The target is a phage tail assembly protein from Actinomycetes: MAENIEVEPLGEHDYLVRARYPEGVAESRFRAGPNLLEQLGASPADEQRLVEHSASYLLAHQPVIDLPPMVDLEDLAAVYDGYLAEMRKAMTGP

The starting binder is an antibody Fv, with heavy (HC) and light (LC) chains each numbered sequentially: VH: EVTLKESGPALVKPTQTLTLTCTFSGFSLSEFGTLVGWIRQPPGKALEWLANIYDNDKKNYNPSLKNRLTISKDTSKNQVVLTMTNMDPVDTATYYCARGWLTLIAVWGQGTMVTVSS VL: DIQMTQSPSSLSASVGDRVTITCLASEDIDYRLAWYQQKPGKAPKLLIYAADVLESGVPSRFSGSGSGTDYTLTISSLQPEDFATYYCQQYGSYPKTFGGGTKVEIK

Structure prediction before any mutation:
């Protein structure tokens, strides 16, 4: 199975996420705030991996075409305990 | 296309309870990340956020009005309901419902004017 | 509660003018600021979110900037259809709060 998600750092906790689908590419800017890393017990070195897991989480819950142009991951964590629980699991594994 | 429409009484007497219904189309409140909220605007005055409800039934209320507000949803009918108790003439306003994602309010209904007077 | 202080409360400007509206938050809102346009008798329309991200379909003459507590909406060349009241709104914490509005009148 091919991974259709690419993540590119933009600096200052911002990442460009590109998700491919048959008619094109959806692009979204993900913001991974330092408070989220602290909540997860993760280091700044883990930030891009967190964005990768977060993109996978969102696309497991919604179609790629519905990906909004900007996603703030601290907002996602504030609303959904399930997201935060999944990221804790992903970030503490090997 | 996302649309929202507010319905309810145009006139309410002081002390009565206001019930407003937001009926929407173009999305479902079962969709991940979706919220529906209520905002009001007294004539000629600024906007005031009242409450919102998420797809996971999480709710937030303006604490200045918390004891007076109740928000609920009926996902199968594409409806969100706001109840506001003990209405007073200062509550006269246009009431809007709006759709958002996570914390951002993006698409608004046209609003419904509610007048509170004897 | 985070207080949003918006200035000016009103202004008059000519078509083609550069218009700047400011919004001060009482606490750091970390770019979680939206700008809405409201024309008389109409619902607000989202222009900008995340301080500087232009909503789809909004003309490029609108731009946002700022950080921390200080935020700015700019209209680079005012058009007749930009006559409206503009509101800032923070969504960094509950309760969500709005600025008092800026009424823009075209001379």
């Amino acid at each position: 199975m091919a991974e259709n998600i690419e993540v590119e750092p933009l600096g200052e906790h911002d990442y460009l996420v590109r998700a491919r689908y048959p008619e094109g590419v959806a692009e979204s800017r993900f913001r991974a705030g330092p408070n989220l890393l602290e909540q997860l017990g993760a280091s700044p070195a883990d930030e891009q991996r967190l964005v990768e897991h977060s993109a996978s989480y969102l696309l497991a819950h919604q179609p790629v075409i519905d990906l909004p142009p900007m996603v703030d991951l601290e907002d996602l964590a504030a609303v959904y305990d399930g997201y935060l629980a999944e990221m804790r699991k992903a970030m503490t594994g090997p | 296309e996302v649309t929202l429409k507010e319905s309810g009484p145009a006139l309410v007497k002081p002390t009565q309870t206001l019930t407003l219904t937001c009926t929407f189309s173009g999305f479902s409140l079962s969709e991940f990340g979706t919220l529906v909220g209520w905002i009001r605007q007294p004539p000629g005055k600024a906007l005031e956020w009242l409450a919102n409800i998420y797809d996971n039934d999480k709710k937030n209320y303006n604490p200045s009005l918390k004891n007076r507000l109740t928000i609920s949803k009926d996902t199968s009918k594409n409806q969100v309901v706001l109840t506001m108790t003990n209405m007073d003439p200062v509550d006269t306003a246009t009431y809007y419902c709006a759709r958002g994602w996570l914390t951002l309010i993006a698409v608004w209904g046209q609003g419904t004017m509610v007048t509170v007077s004897s | 509660d985070i207080q949003m202080t918006q200035s000016p409360s009103s202004l008059s400007a000519s078509v083609g003018d550069r218009v700047t509206i400011t919004c001060l938050a009482s606490e750091d809102i970390d770019y979680r600021l939206a700008w809405y346009q409201q024309k008389p008798g109409k619902a607000p329309k989202l222009l900008i979110y995340a301080a500087d991200v232009l909503e789809s379909g909004v003309p490029s003459r609108f731009s946002g900037s700022g950080s921390g507590t200080d935020y700015t909406l700019t209209i680079s060349s005012l058009q007749p259809e930009d006559f409206a009241t503009y509101y800032c709104q923070q969504y960094g914490s509950y309760p969500k709060t709005f600025g008092g509005g800026t009424k823009v009148e075209i001379k």

All structures and binding effects here are computed, and would need experiments to confirm them.

HC T103, in CDR-H3, rests against target D75 and hydrogen-bonds to it. Does HC T103L leave the binder's affinity intact?

Result: Predicted affinity actually increases, and this design becomes the running best. Leucine still lies against target D75 without the hydrogen bond, and HC N56 loses its bond to the backbone of target V79. Nonpolar bulk may matter more here than a polar link.

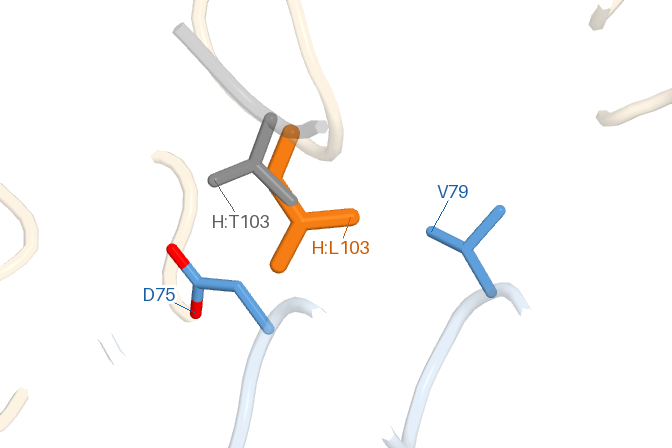
HC T103L beside target D75 and V79, with the old side chain gray, the new one orange and target residues blue. Here and below, any dashes link polar atoms that lie close in one sampled model; a bond that most other predictions lack is treated as absent in the text.

In CDR-H2, HC Y54 touches target V79, while HC D55 lies against target Y80 and hydrogen-bonds to it. With HC Y54I and HC D55V, would the binder hold on more firmly?

Result: No, far less firmly in the prediction, so both changes are dropped. Isoleucine keeps the contact with target V79, but valine only grazes Y80 and cannot replace the hydrogen bond. That loss is a plausible cause, though the trial does not separate the changes.

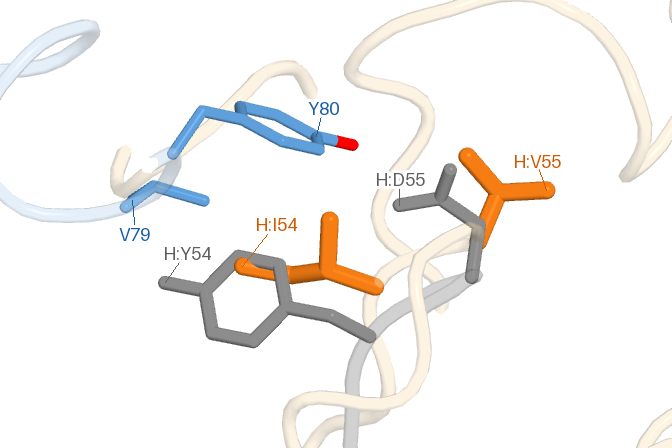
HC Y54I and HC D55V beside target V79 and Y80.

Framework residue LC Y49 brushes target P69 and M70, and LC D52 in CDR-L2 forms a salt bridge with target R29. How should LC Y49F with LC D52H compare with the running best?

Result: Binding is likely impaired, and the running best stands. Phenylalanine makes the same faint contacts, while histidine hydrogen-bonds to target R29. Giving up a negative charge beside that arginine probably contributes.

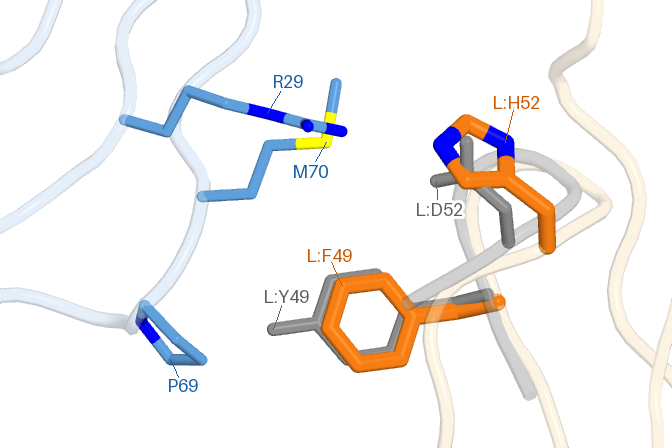
LC Y49F and LC D52H with target R29, P69 and M70.

HC L102, in CDR-H3, nestles among target D75, L76, V79 and Y80. Does HC L102I improve binding, or is it a liability?

Result: It is a large predicted liability and is discarded. Isoleucine no longer reaches target V79, and HC N56 stops resting against target Y80. The two side chains are the same size, so branching closer to the backbone seems to spoil a close fit.

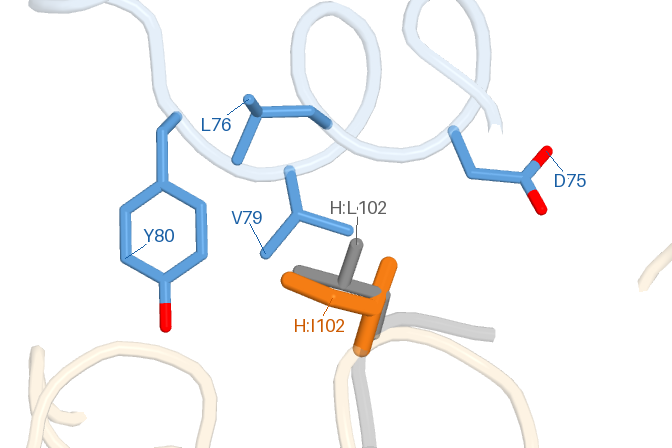
HC L102I among target D75, L76, V79 and Y80.

LC Y49 lightly touches target P69 and M70, and LC V53 in CDR-L2 sits against that methionine. What do LC Y49V and LC V53F do to binding strength?

Result: Computed binding strength decreases, so the pair is set aside. The new valine contacts target M70, and phenylalanine spreads across target R29, P69 and M70. These added contacts do not explain the decline, and neither change can be blamed alone.

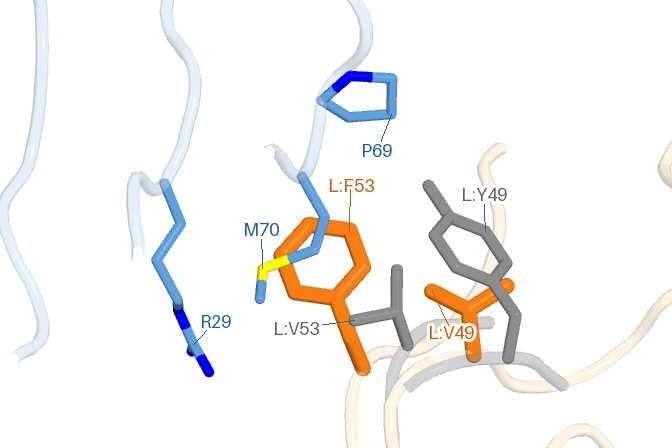
LC Y49V and LC V53F near target R29, P69 and M70.

In CDR-H1, HC F32 fits among target Y57, L58, H61, L76 and Y80, while HC T34 just reaches target Y80. Do HC F32W and HC T34V leave affinity intact?

Result: No, predicted affinity drops, and neither is kept. Both new residues meet the same partners as before, so the contacts offer no clear cause. Tryptophan may fit this largely hydrophobic patch less comfortably.

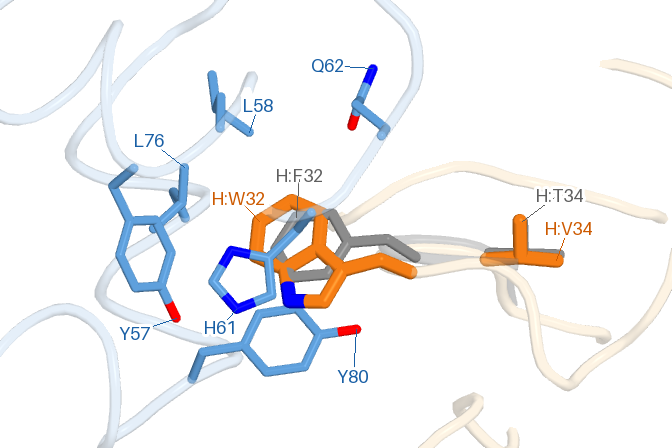
HC F32W and HC T34V with target Y57, L58, H61, L76 and Y80.

HC L103 leans on target D75. Had the binder carried HC L103N, would it hold the target more firmly?

Result: No, it is predicted to hold less firmly, so leucine stays. Asparagine touches and hydrogen-bonds to target D75, and HC N56 regains its bond to the target V79 backbone. Leucine has now outperformed two hydrogen-bonding residues, perhaps because a bond here does not repay the cost of stripping water from polar groups.

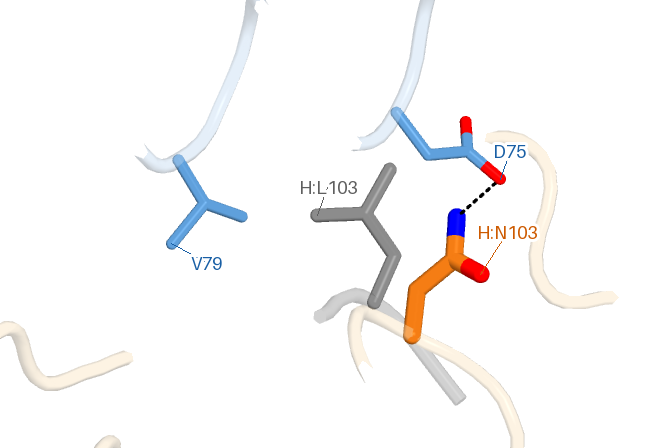
HC L103N beside target D75 and V79.

HC Y54 contacts target V79, and LC V53 contacts target M70. Do HC Y54H and LC V53F improve binding, or are they a liability?

Result: They improve predicted binding, and both enter the running best. Histidine stays against target V79, while phenylalanine covers target P69 as well as M70. HC N56 recovers its bond to the backbone of target V79, a residue HC L103 now touches too. A closer fit at either site could account for the gain.

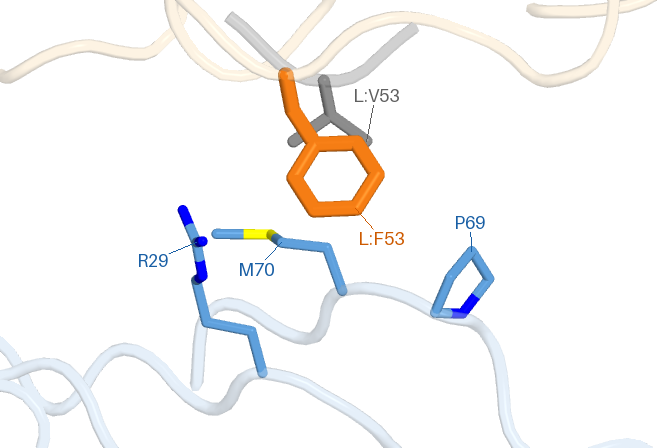
LC V53F near target R29, P69 and M70.

LC Y49 now rests on target M70, and LC F53 on target P69 and M70. How do LC Y49W and LC F53W affect binding strength?

Result: Modelled binding strength decreases, and the running best is unchanged. Both tryptophans keep those contacts and LC W53 adds target R29, but LC A50 loses touch with target M70. Two large rings may crowd this surface.

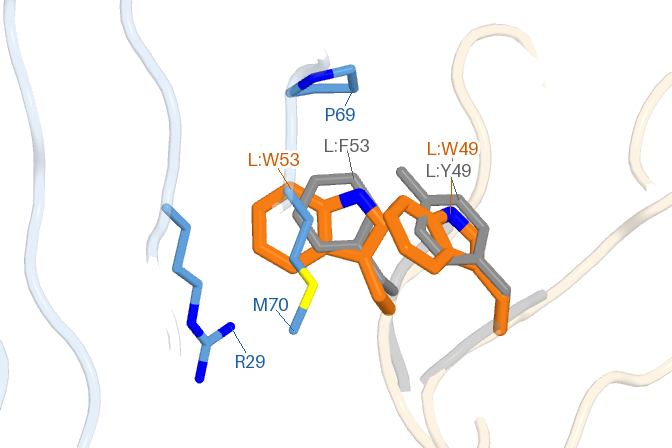
LC Y49W and LC F53W with target R29, P69 and M70.

HC D55 touches and hydrogen-bonds to target Y80, and HC L103 lies against target D75 and V79. Does affinity survive HC D55F with HC L103V?

Result: No, predicted affinity drops sharply, and both are rejected. Phenylalanine touches target Y80 without a hydrogen bond, and valine falls short of target V79. HC E31 also comes near the similarly charged target D66. As with HC D55V, the missing bond is a reasonable suspect.

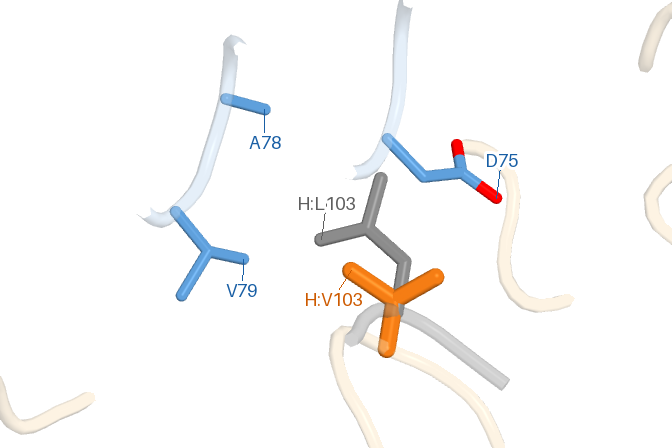
HC L103V beside target D75, A78 and V79.

LC R32, in CDR-L1, forms salt bridges with target D72, E74 and D75 and presses against E74. HC L103 touches target D75 and V79. Would HC L103V with LC R32K give a firmer hold?

Result: No, the predicted hold is about as firm as before, and the pair is not adopted. Lysine preserves the salt bridges, though close packing with target E74 and V79 is lost. Valine appears tolerable, which points toward HC D55F as the main problem in the previous trial.

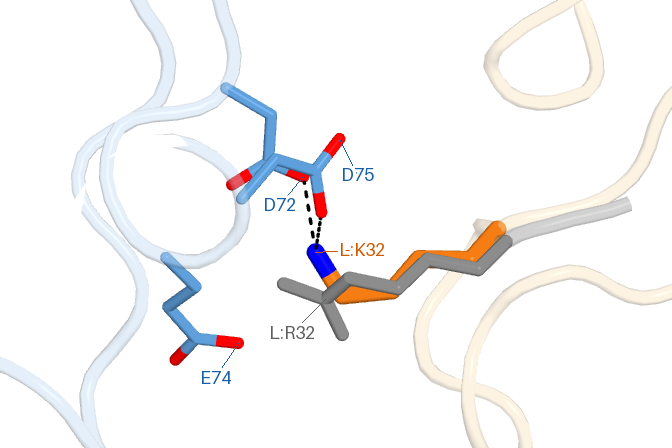
LC R32K facing target D72, E74 and D75.

HC F32 now contacts target Y57, L58, H61, Q62, L76 and Y80, and the HC G33 backbone hydrogen-bonds to target Y80. What is the expected outcome of HC F32L with HC G33A?

Result: Binding is likely much impaired, so neither is kept. Alanine retains the bond, and leucine's backbone gains one to target Q62, but leucine misses target Y57 and L76. HC W101 also loses target L58 and V71, and HC L102 loses target Y80. The smaller leucine, the added methyl group or both may unsettle the neighboring loop.

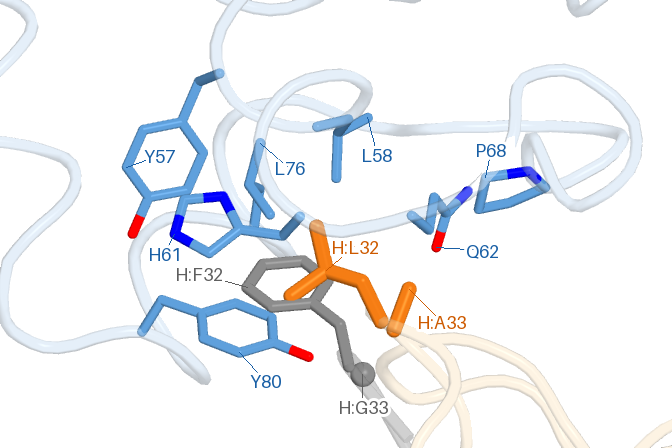
HC F32L and HC G33A among target Y57, L58, H61, Q62, L76 and Y80.

HC D55 hydrogen-bonds to target Y80, and LC F53 covers target P69 and M70. Are HC D55F and LC F53V an improvement or a liability?

Result: They are a severe predicted liability and are dropped. Valine reaches only target M70. HC F55 touches target Y80 without bonding, and that tyrosine also loses its bond to HC G33 and its packing with HC N56 and HC L102. Every replacement of HC D55 has fared badly, suggesting that it organizes this site, although it was never changed alone.

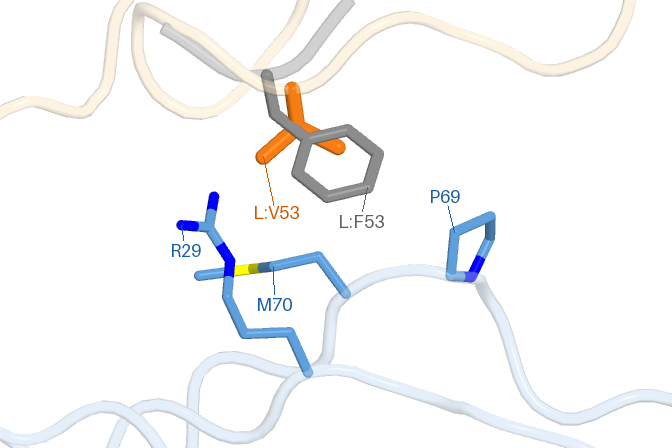
LC F53V near target R29, P69 and M70.

HC L103 meets target D75 and V79, while LC R32 pairs with target D72, E74 and D75. What is the impact of HC L103D with LC R32G?

Result: Computed binding strength falls steeply, and the running best stands. Glycine makes no lasting target contact, and aspartate puts a negative charge beside target D75. The acidic cluster loses its positive partner and gains a repelling neighbor, both probably costly.

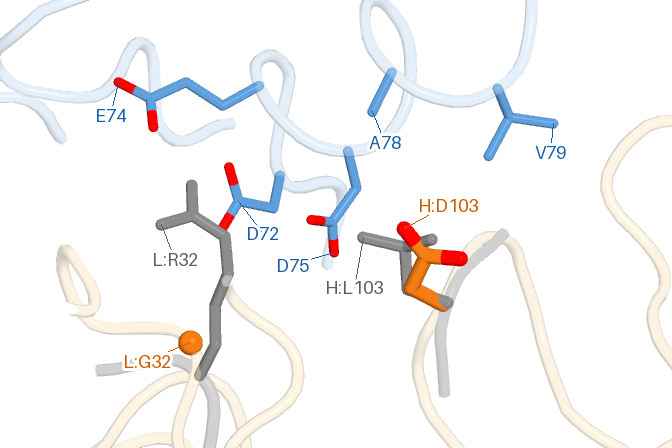
HC L103D and LC R32G with target D72, E74, D75 and V79.

HC F32 occupies the patch around target Y57, L58 and L76, and LC F53 lies over target P69 and M70. Do HC F32Y and LC F53W preserve affinity?

Result: No, predicted affinity drops, and both phenylalanines stay. Tyrosine gains a hydrogen bond to target Y57 but loses Q62, while tryptophan trades target P69 for R29. Either larger ring may fit less well.

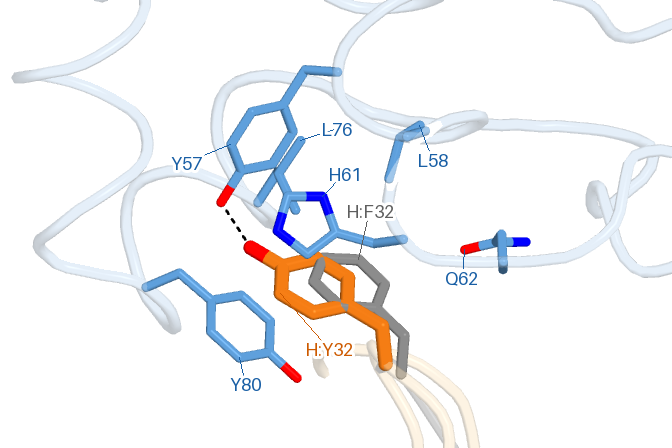
HC F32Y among target Y57, L58, H61, Q62, L76 and Y80.

HC N56, in CDR-H2, hydrogen-bonds to the backbone of target V79 and rests against Y80. Would HC N56V tighten the binder's grip?

Result: No, the modelled grip is about the same, and asparagine is retained. Valine keeps the contact with target Y80 but gives up the bond, which suggests that this bond adds little.

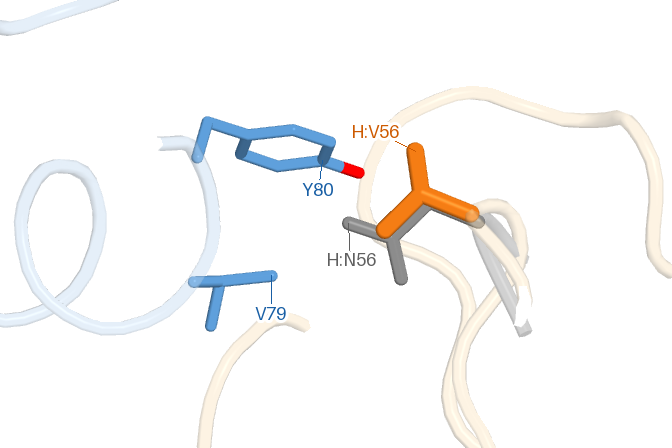
HC N56V beside target V79 and Y80.

LC Y31, in CDR-L1, only skims target R31, while LC F53 contacts target P69 and M70. How should LC Y31H with LC F53L fare against the running best?

Result: Binding is likely comparable, and the pair is not carried forward. Histidine also skims target R31, and leucine touches only target M70. LC Y49 and LC A50 lose their packing with that methionine, as does HC W101 with target L58. The contacts do not explain why these losses cost so little.

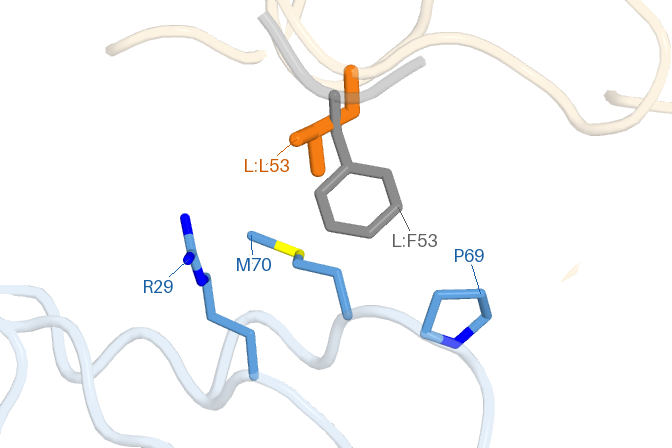
LC F53L near target R29, P69 and M70.

LC Y31 makes glancing contact with target R31, and LC R32 forms salt bridges with target D72, E74 and D75. Do LC Y31K and LC R32K help binding or hinder it?

Result: They improve predicted binding, and both are kept. LC K32 maintains the salt bridges. LC K31 forms a new one with target E12 and lies against target R31 despite their like charges. The new bridge plausibly outweighs that repulsion, although neither change is tested alone.

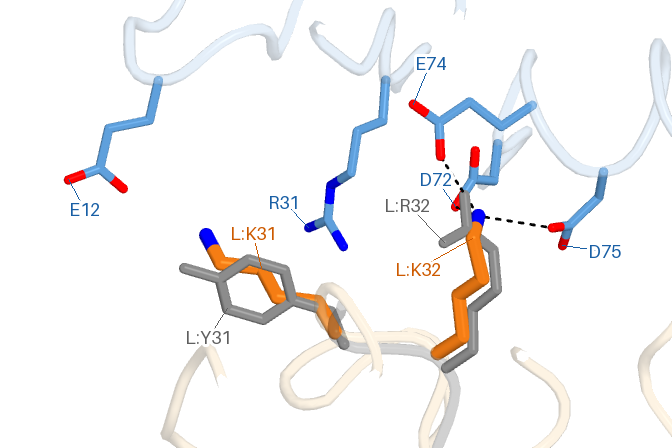
LC Y31K and LC R32K with target E12, R31, D72, E74 and D75.

The overall best design carries HC Y54H, HC T103L, LC Y31K, LC R32K and LC V53F. It is predicted to bind far better than the start, with a confidently modelled interface.

Its sequence is: VH: EVTLKESGPALVKPTQTLTLTCTFSGFSLSEFGTLVGWIRQPPGKALEWLANIHDNDKKNYNPSLKNRLTISKDTSKNQVVLTMTNMDPVDTATYYCARGWLLLIAVWGQGTMVTVSS VL: DIQMTQSPSSLSASVGDRVTITCLASEDIDKKLAWYQQKPGKAPKLLIYAADFLESGVPSRFSGSGSGTDYTLTISSLQPEDFATYYCQQYGSYPKTFGGGTKVEIK

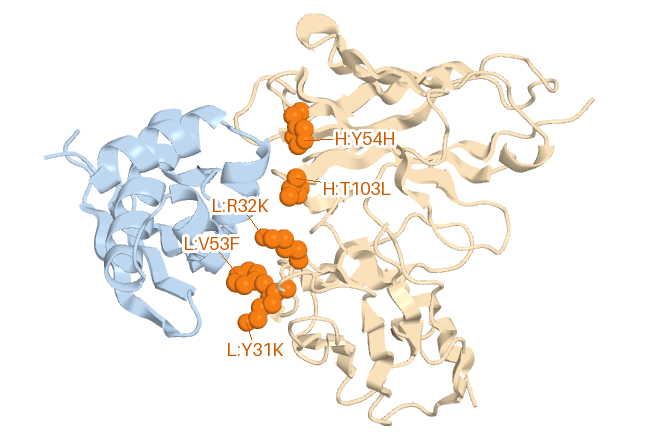
The whole final complex, with the target pale blue, the binder pale orange and side chains that differ from the start as orange spheres.

Against this target, the predictions favor closely fitted hydrophobic side chains: HC F32 among target Y57, L58, H61, L76 and Y80, HC W101 against target L58, P68 and V71, and HC L102 and HC L103 along the helix bearing target D75 and V79. They also favor keeping the hydrogen bonds from HC D55 and the HC G33 backbone to target Y80, whereas HC N56 tolerates valine.

On the light chain, they favor complementary charges: lysine or arginine at LC 32 for target D72, E74 and D75, lysine at LC 31 for target E12, and aspartate at LC 52 for target R29 and R31. Phenylalanine or leucine at LC 53 suits the surface around target M70.

The predictions argue against isoleucine at HC 102 and polar residues at HC 103. Less certainly, since the changes came in pairs, they warn against replacing HC F32 or HC D55, putting tryptophan beside target M70, and removing the charge at LC 32 or LC 52.